Client: The site I want to bind has a loop methionine that several residues of my nanobody touch. The target is a Methanoculleus protein containing a Fic-like C-terminal domain.

Target sequence: MPEGLPAYLPTKLAEAIRNLGQRSPPGQVQQVITELCSIRAYTADELAVLLRRNKKWVFRSYLSPLLRAGILEYTIAKNPRHPMQAYRTKK

Starting nanobody: QVKLQESGGGLVQPGGSLRLSCASSVPISRFFAMGWYRQAPGKQRELVAGILNNGATKYADSVKGRFTISRDDAKNTVFLQMNSLTTEDTAVYYCNAVEISGRSQSEYWGQGTQVTVSS

Computed backbone of the complex, before any changes:
Amino acid sequence: MPEGLPAYLPTKLAEAIRNLGQRSPPGQVQQVITELCSIRAYTADELAVLLRRNKKWVFRSYLSPLLRAGILEYTIAKNPRHPMQAYRTKK
Amino acid sequence: QVKLQESGGGLVQPGGSLRLSCASSVPISRFFAMGWYRQAPGKQRELVAGILNNGATKYADSVKGRFTISRDDAKNTVFLQMNSLTTEDTAVYYCNAVEISGRSQSEYWGQGTQVTVSS
Repeated sequence: MPEGLPAYLPTKLAEAIRNLGQRSPPGQVQQVITELCSIRAYTADELAVLLRRNKKWVFRSYLSPLLRAGILEYTIAKNPRHPMQAYRTKK
Repeated sequence: QVKLQESGGGLVQPGGSLRLSCASSVPISRFFAMGWYRQAPGKQRELVAGILNNGATKYADSVKGRFTISRDDAKNTVFLQMNSLTTEDTAVYYCNAVEISGRSQSEYWGQGTQVTVSS
């Protein structure tokens, strides 16, 4: 596991992140992202680091589907392509 | 009324350093994100460096390792330390802030400060 997982993460979520592999089912990864983004907004860059995955892959495979499903939302809604865009779980 | 004022630009030789400041008329703790953008003649404006209210930072690939963004909430100011400058860094540098309040969002821009890297 990458050292530097935020200390504020619930123990179960931190273990789930540690246990993710490159072959983990997309739904498992999406659930981890949903839980992370319910705590605070995360950028695609931050999620890529935490999940040990490529940023473009994270967006295409996980963020885009979660946004379409209405599970995640943009924090900067007026400019979806904003360079500082972050994602949060919709209440 | 939110106002952002940049300072610290100027003329510098290649390899030199500059420190930009962006002073806010309101507490910067109000902003979700602040950042520095730059625009060179004939080019599109691009993000140089950004900082979120949680302290997370982001840098353009072209400036990583040379530039450092930081914030001082007590001074209501965001800084950009620019080291090892090259002529490719010549541009007008703009401060930006994004405020999120409930369902409202606002984006604020400074007037810009010229940075010229020339021998």

Consultant: That is target M84, numbering each chain sequentially with no antibody scheme. Every structure and binding effect here is inferred by computation, and none is measured.

The binder's A33, L47, L52 and K58 surround that methionine. Binder F32, V98 and I100 cover the area around target T75 and I76. From CDR3, Q105 hydrogen bonds to the target backbone at A77 and K78, and E107 to target H82. Each step is compared with the template, the best design so far.

Client: What does L to Y at position 52, in CDR2, do?

Consultant: It is predicted to improve binding greatly. Leucine rests against target M84, whereas tyrosine keeps that contact, reaches target T43 and hydrogen bonds to the M84 backbone. A ring tipped with a hydroxyl seems to suit a spot offering both greasy surface and a polar backbone group. Elsewhere, the backbone of binder G102 gains a hydrogen bond to target R88, while binder K58 loses its salt bridge to target D45, its contact with M84 and its closeness to the like-charged K55. This becomes the template.

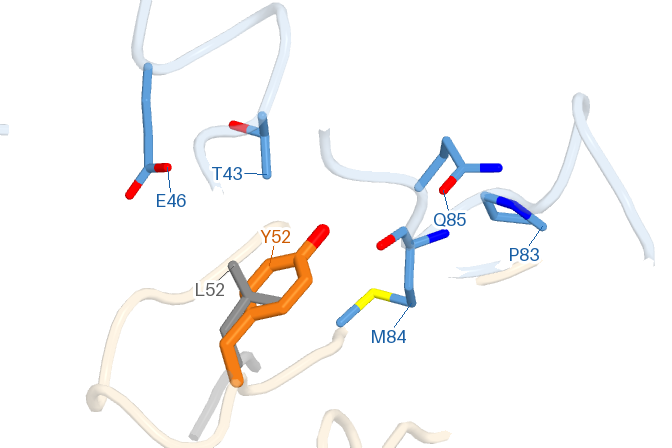
L to Y at position 52 is shown near target T43 and M84, with the old side chain gray, the new one orange and target residues blue. These views use one predicted model apiece and draw its polar contacts as dashes; a bond that most other predictions lack is treated as absent in the text.

Client: How about F to D at position 32, in CDR1, with Y to F at position 52?

Consultant: The modelled interaction gets much weaker, with no reliable placement of the binder. Aspartate puts a charge where a ring lay against target T75 and I76, and phenylalanine lacks the hydroxyl that probably bonds to the M84 backbone. Either could be responsible, and neither is kept.

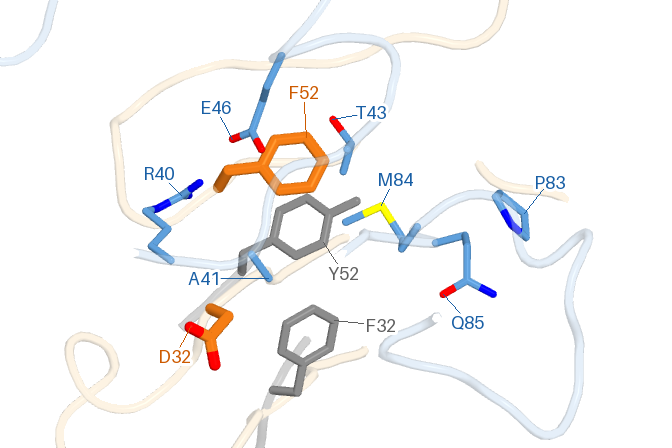
F to D at position 32 and Y to F at position 52 appear with target A41, T43 and M84.

Client: And A to G at position 33, in CDR1?

Consultant: Predicted binding is about the same, so the template stays. Without alanine's methyl group, the position only grazes target M84, suggesting that this contact is dispensable. Binder K58 regains its salt bridge to target D45, while binder G102 loses its bond to target R88.

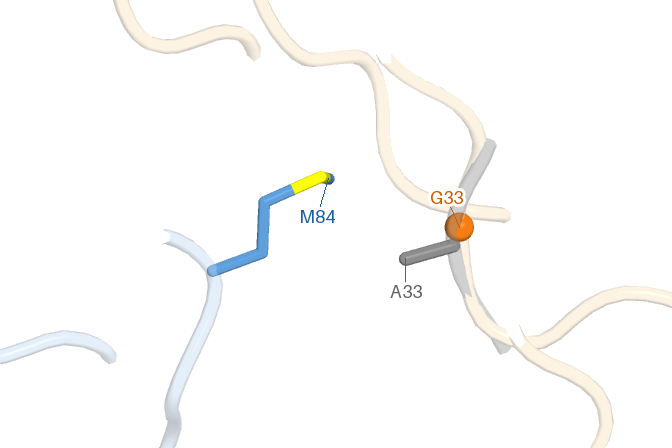
A to G at position 33 is shown beside target M84.

Client: What about A to R at position 33 with A to V at position 56, in CDR2?

Consultant: That pair is predicted to impair binding severely and is dropped. No dependable complex emerges. In the template, binder A33 sits against target M84, where a long, charged arginine may not fit. Binder A56 only brushes target E46, but valine could share the blame.

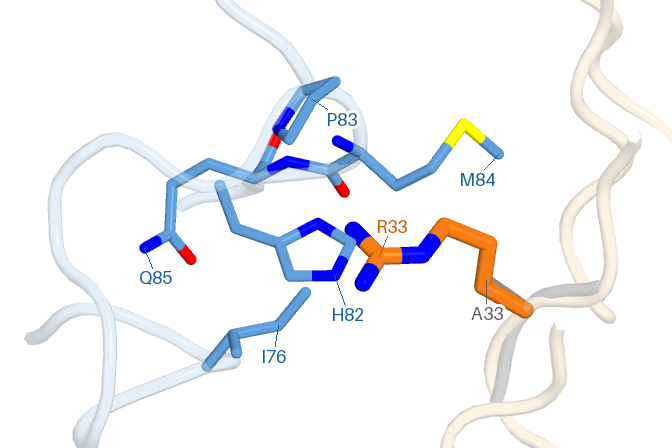
A to R at position 33 is overlaid on the template's pose near target H82, P83 and M84.

Client: In CDR3, what comes of Q to L at position 105 and E to S at position 107?

Consultant: A far weaker modelled interaction, with the binder's position uncertain. Leucine's side chain cannot make glutamine's hydrogen bonds to the backbone of target A77 and K78, and serine is probably too short to replace glutamate's bond to target H82. The template is unchanged.

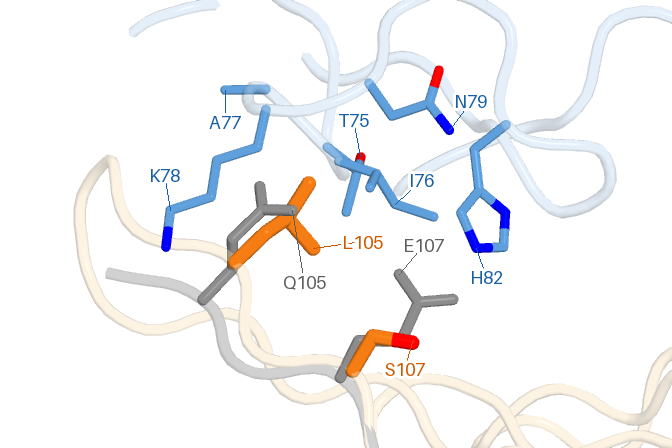
Q to L at position 105 and E to S at position 107 are overlaid on the template's pose near target A77, K78 and H82.

Client: Also in CDR3, how do I to Q at position 100 and R to Y at position 103 fare?

Consultant: They are predicted to impair binding and are not kept. Glutamine gives up isoleucine's contact with target T75, while position 103 has no lasting contact before or after. Binder Q105 loses its packing and side-chain hydrogen bond with target K78, and binder G102 its bond to target R88, so the loop may sit less snugly.

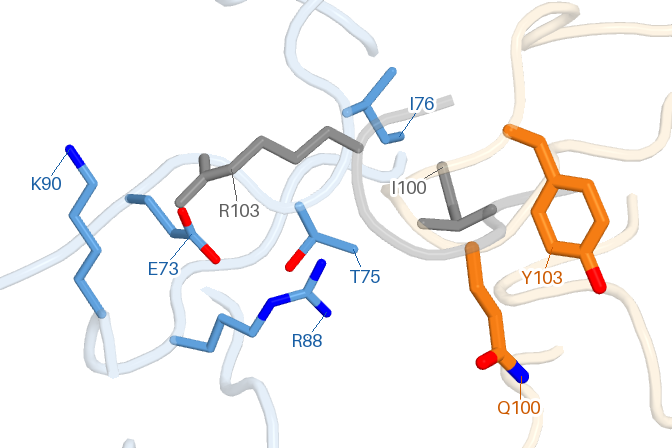
I to Q at position 100 and R to Y at position 103 appear with target T75, I76 and R88.

Client: What does F to K at position 32 do alone?

Consultant: The modelled interaction weakens sharply, leaving no trustworthy pose, so phenylalanine stays. This step isolates the position. A flexible, charged lysine is probably a poor substitute for a flat, nonpolar ring against target T75 and I76.

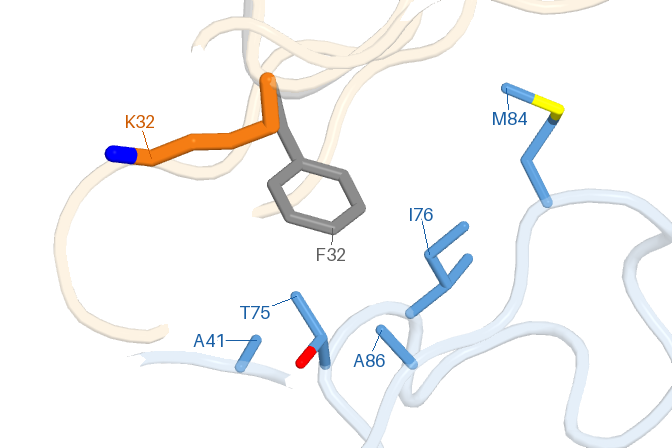
F to K at position 32 is overlaid on the template's pose among target A41, T75, I76 and A86.

Client: And A to I at position 33 with A to L at position 56?

Consultant: Binding is predicted to suffer badly, and both alanines stay. There is no reliable complex to inspect, but both edits add bulk, beside target M84 and E46 respectively. Neither adds charge, so crowding could explain both this and the earlier pair at these positions.

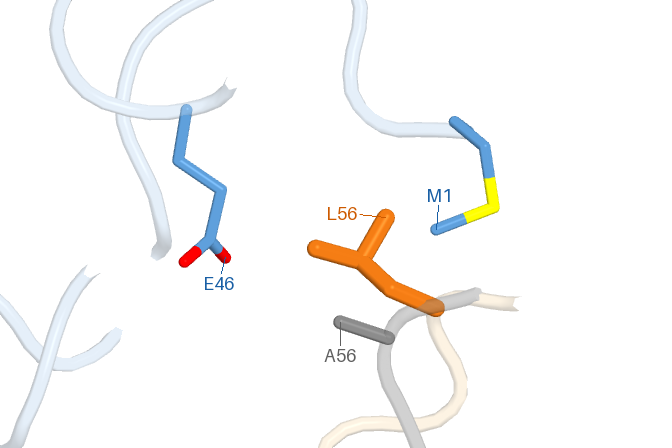
A to L at position 56 is shown with target M1 and E46.

Client: What about E to L at position 107 by itself?

Consultant: It is predicted to impair binding greatly and is discarded. The binder finds no convincing placement. Leucine's side chain cannot hydrogen bond to target H82 as glutamate does, which suggests that this polar contact helps anchor CDR3.

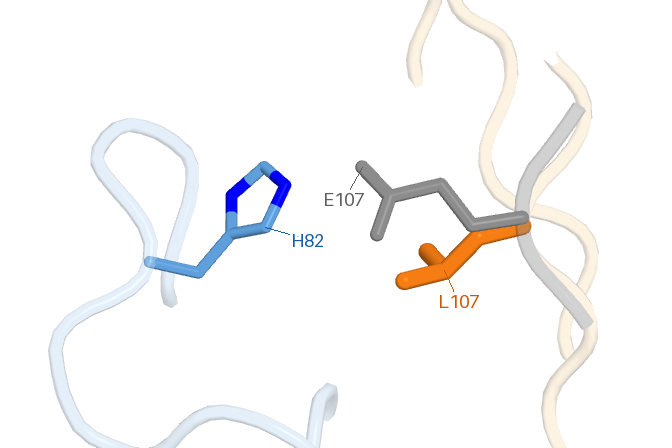
E to L at position 107 is shown beside target H82.

Client: Suppose G to L at position 102, in CDR3, comes with E to K at position 107?

Consultant: The modelled interaction gets far weaker, without a settled pose, and the template stands. Lysine reverses the charge facing target H82. Binder G102 bonds to target R88 through its backbone, and leucine might restrict the loop's shape there, though the effects cannot be separated.

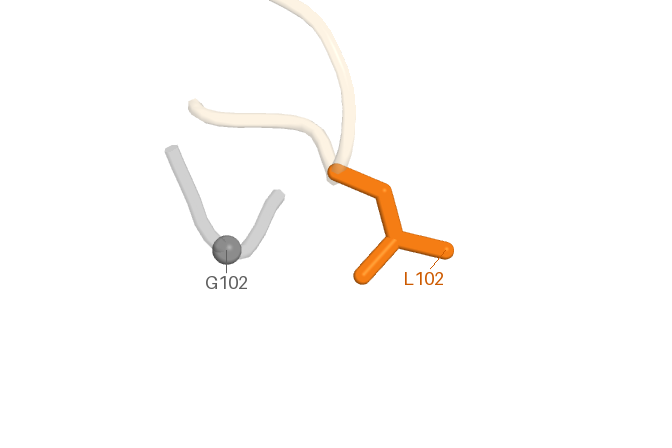
G to L at position 102 is overlaid on the template's pose, with no target residue close enough to draw.

Client: How about R to L at position 103 with E to G at position 107?

Consultant: Predicted binding is heavily impaired, and neither edit is kept. The bound arrangement is uncertain. Binder R103 has no stable target contact to lose, whereas glycine removes the side chain that bonds to target H82, making it the likelier cause.

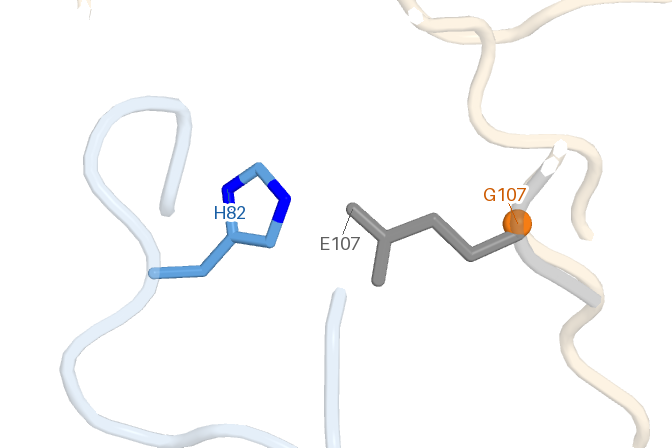
E to G at position 107 is shown beside target H82.

Client: What follows from F to Y at position 32 and Y to L at position 52?

Consultant: A much weaker modelled interaction, with no credible pose, so both are dropped. Leucine undoes the earlier gain at target T43 and the M84 backbone. The added hydroxyl at binder position 32 may also sit poorly near target T75 and I76, but this step cannot establish that.

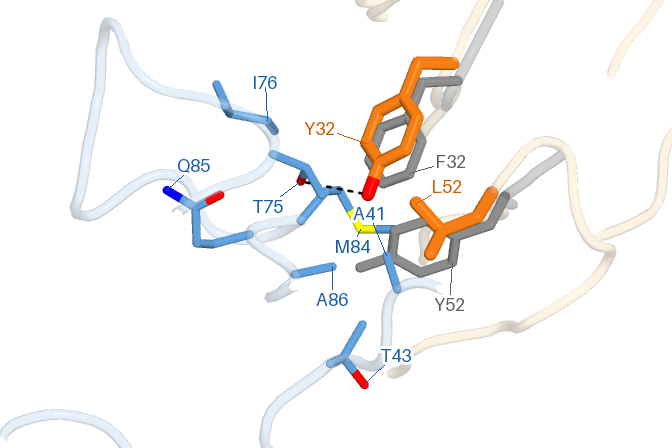
F to Y at position 32 and Y to L at position 52 appear with target T43, T75, I76 and M84.

Client: And N to D at position 53, in CDR2?

Consultant: Predicted binding hardly changes, and the template keeps asparagine. Neither side chain holds a contact with the target, which probably explains why the new charge is tolerated. Binder K58 moves near target K55 with no evident net cost.

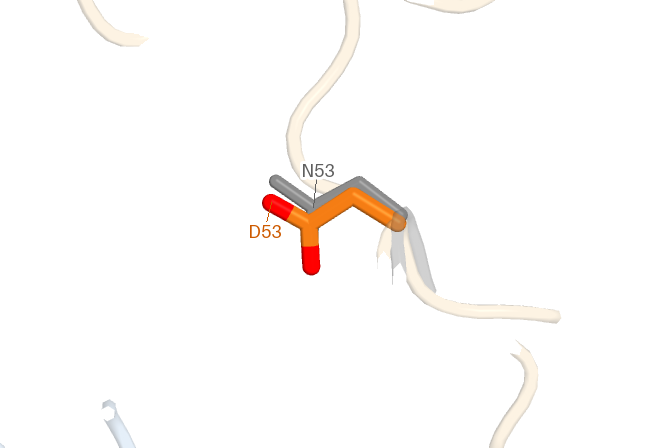
N to D at position 53 is shown with no target residue close enough to draw.

Client: What do I to T at position 100 and Q to E at position 105 do?

Consultant: The modelled interaction gets stronger, and both enter the template. Threonine, branched like isoleucine, still lies against target T75. Glutamate retains hydrogen bonds to the backbone of target A77 and K78, adds packing on A77 and bonds to K78 through its own backbone. Its negative charge may suit that lysine, though neither edit is tested alone. Binder V98 gains contact with target H82, binder K58 approaches target K55, and binder G102 loses its bond to target R88.

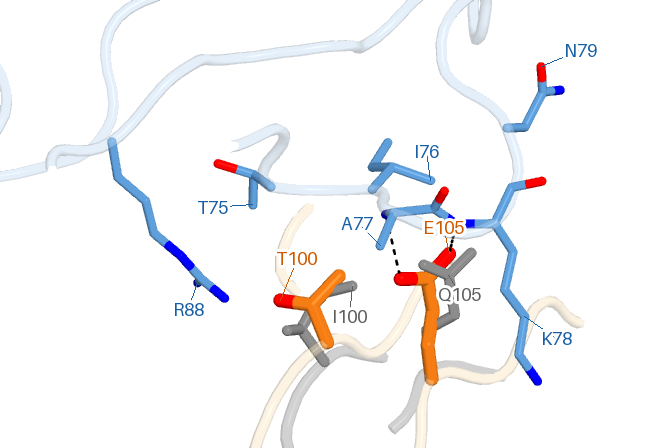
I to T at position 100 and Q to E at position 105 appear with target T75, I76, A77 and K78.

Client: What about A to G at position 33 together with N to S at position 54, in CDR2?

Consultant: The pair is predicted to improve binding and is carried forward. The smaller serine settles against target R40, which asparagine only skims. Glycine largely gives up contact with target M84, and binder V98 leaves target H82. Since glycine alone makes little difference on an earlier template, serine is the likelier contributor, though the two may cooperate.

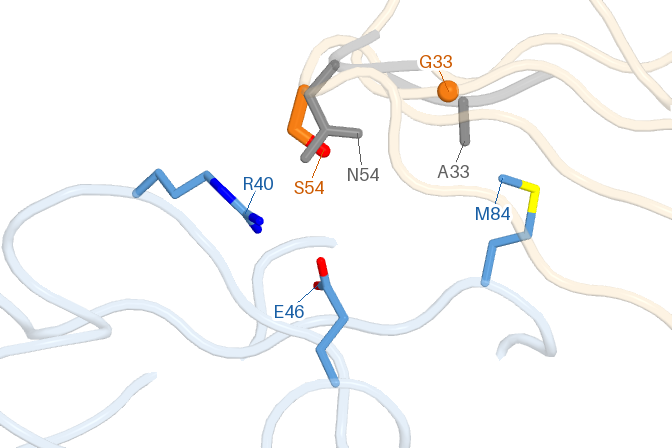
A to G at position 33 and N to S at position 54 appear with target R40, E46 and M84.

Client: In CDR1, how do F to W at position 32 and G to S at position 35 fare?

Consultant: The modelled interaction gets weaker, so the template stays. Tryptophan touches target A41, T75, I76 and A86, as phenylalanine does, and adds a hydrogen bond to the M84 backbone. Position 35 scarcely meets M84 either way. However, binder Y52 loses its own bond to that backbone, and binder L47 and S54 lose contact with target M84 and R40 respectively, although binder K58 now touches M84. The extra bulk may displace neighbouring contacts.

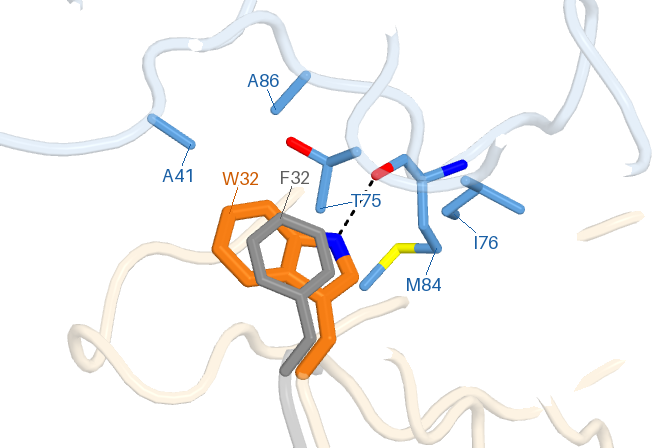
F to W at position 32 is shown among target A41, T75, I76, M84 and A86.

Client: Which design comes out best overall?

Consultant: The current template, whose modelled interaction is far stronger than the starting design's and whose interface is confidently predicted. Its new residues are G33, Y52, S54, T100 and E105.

Final sequence: QVKLQESGGGLVQPGGSLRLSCASSVPISRFFGMGWYRQAPGKQRELVAGIYNSGATKYADSVKGRFTISRDDAKNTVFLQMNSLTTEDTAVYYCNAVETSGRSESEYWGQGTQVTVSS

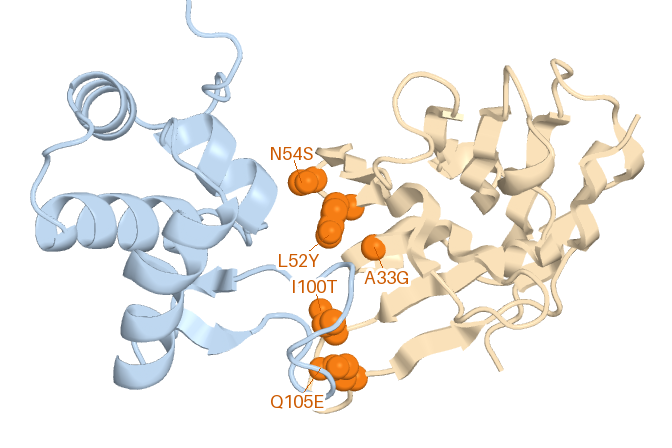
The whole final complex shows the target in pale blue and the binder in pale orange, with side chains that differ from the start as orange spheres.

Client: So what does this target want from a binder?

Consultant: The predictions favor two aromatic anchors: phenylalanine at binder position 32 against target A41, T75, I76 and A86, and tyrosine at 52, which packs against target M84 and bonds to its backbone. In CDR3 they favor glutamate at 107 for target H82, a hydrogen-bonding side chain such as glutamate at 105 for the target backbone at A77 and K78, and a compact, branched residue at 100 against target T75. Serine at 54 appears to suit target R40, while binder L47 and V98, never varied, supply nonpolar packing.

They disfavor charge at binder position 32, enlarging 33 and 56 together, and replacing E107. An added hydrogen bond is no guarantee of better predicted binding when existing contacts around target M84 are lost along with it.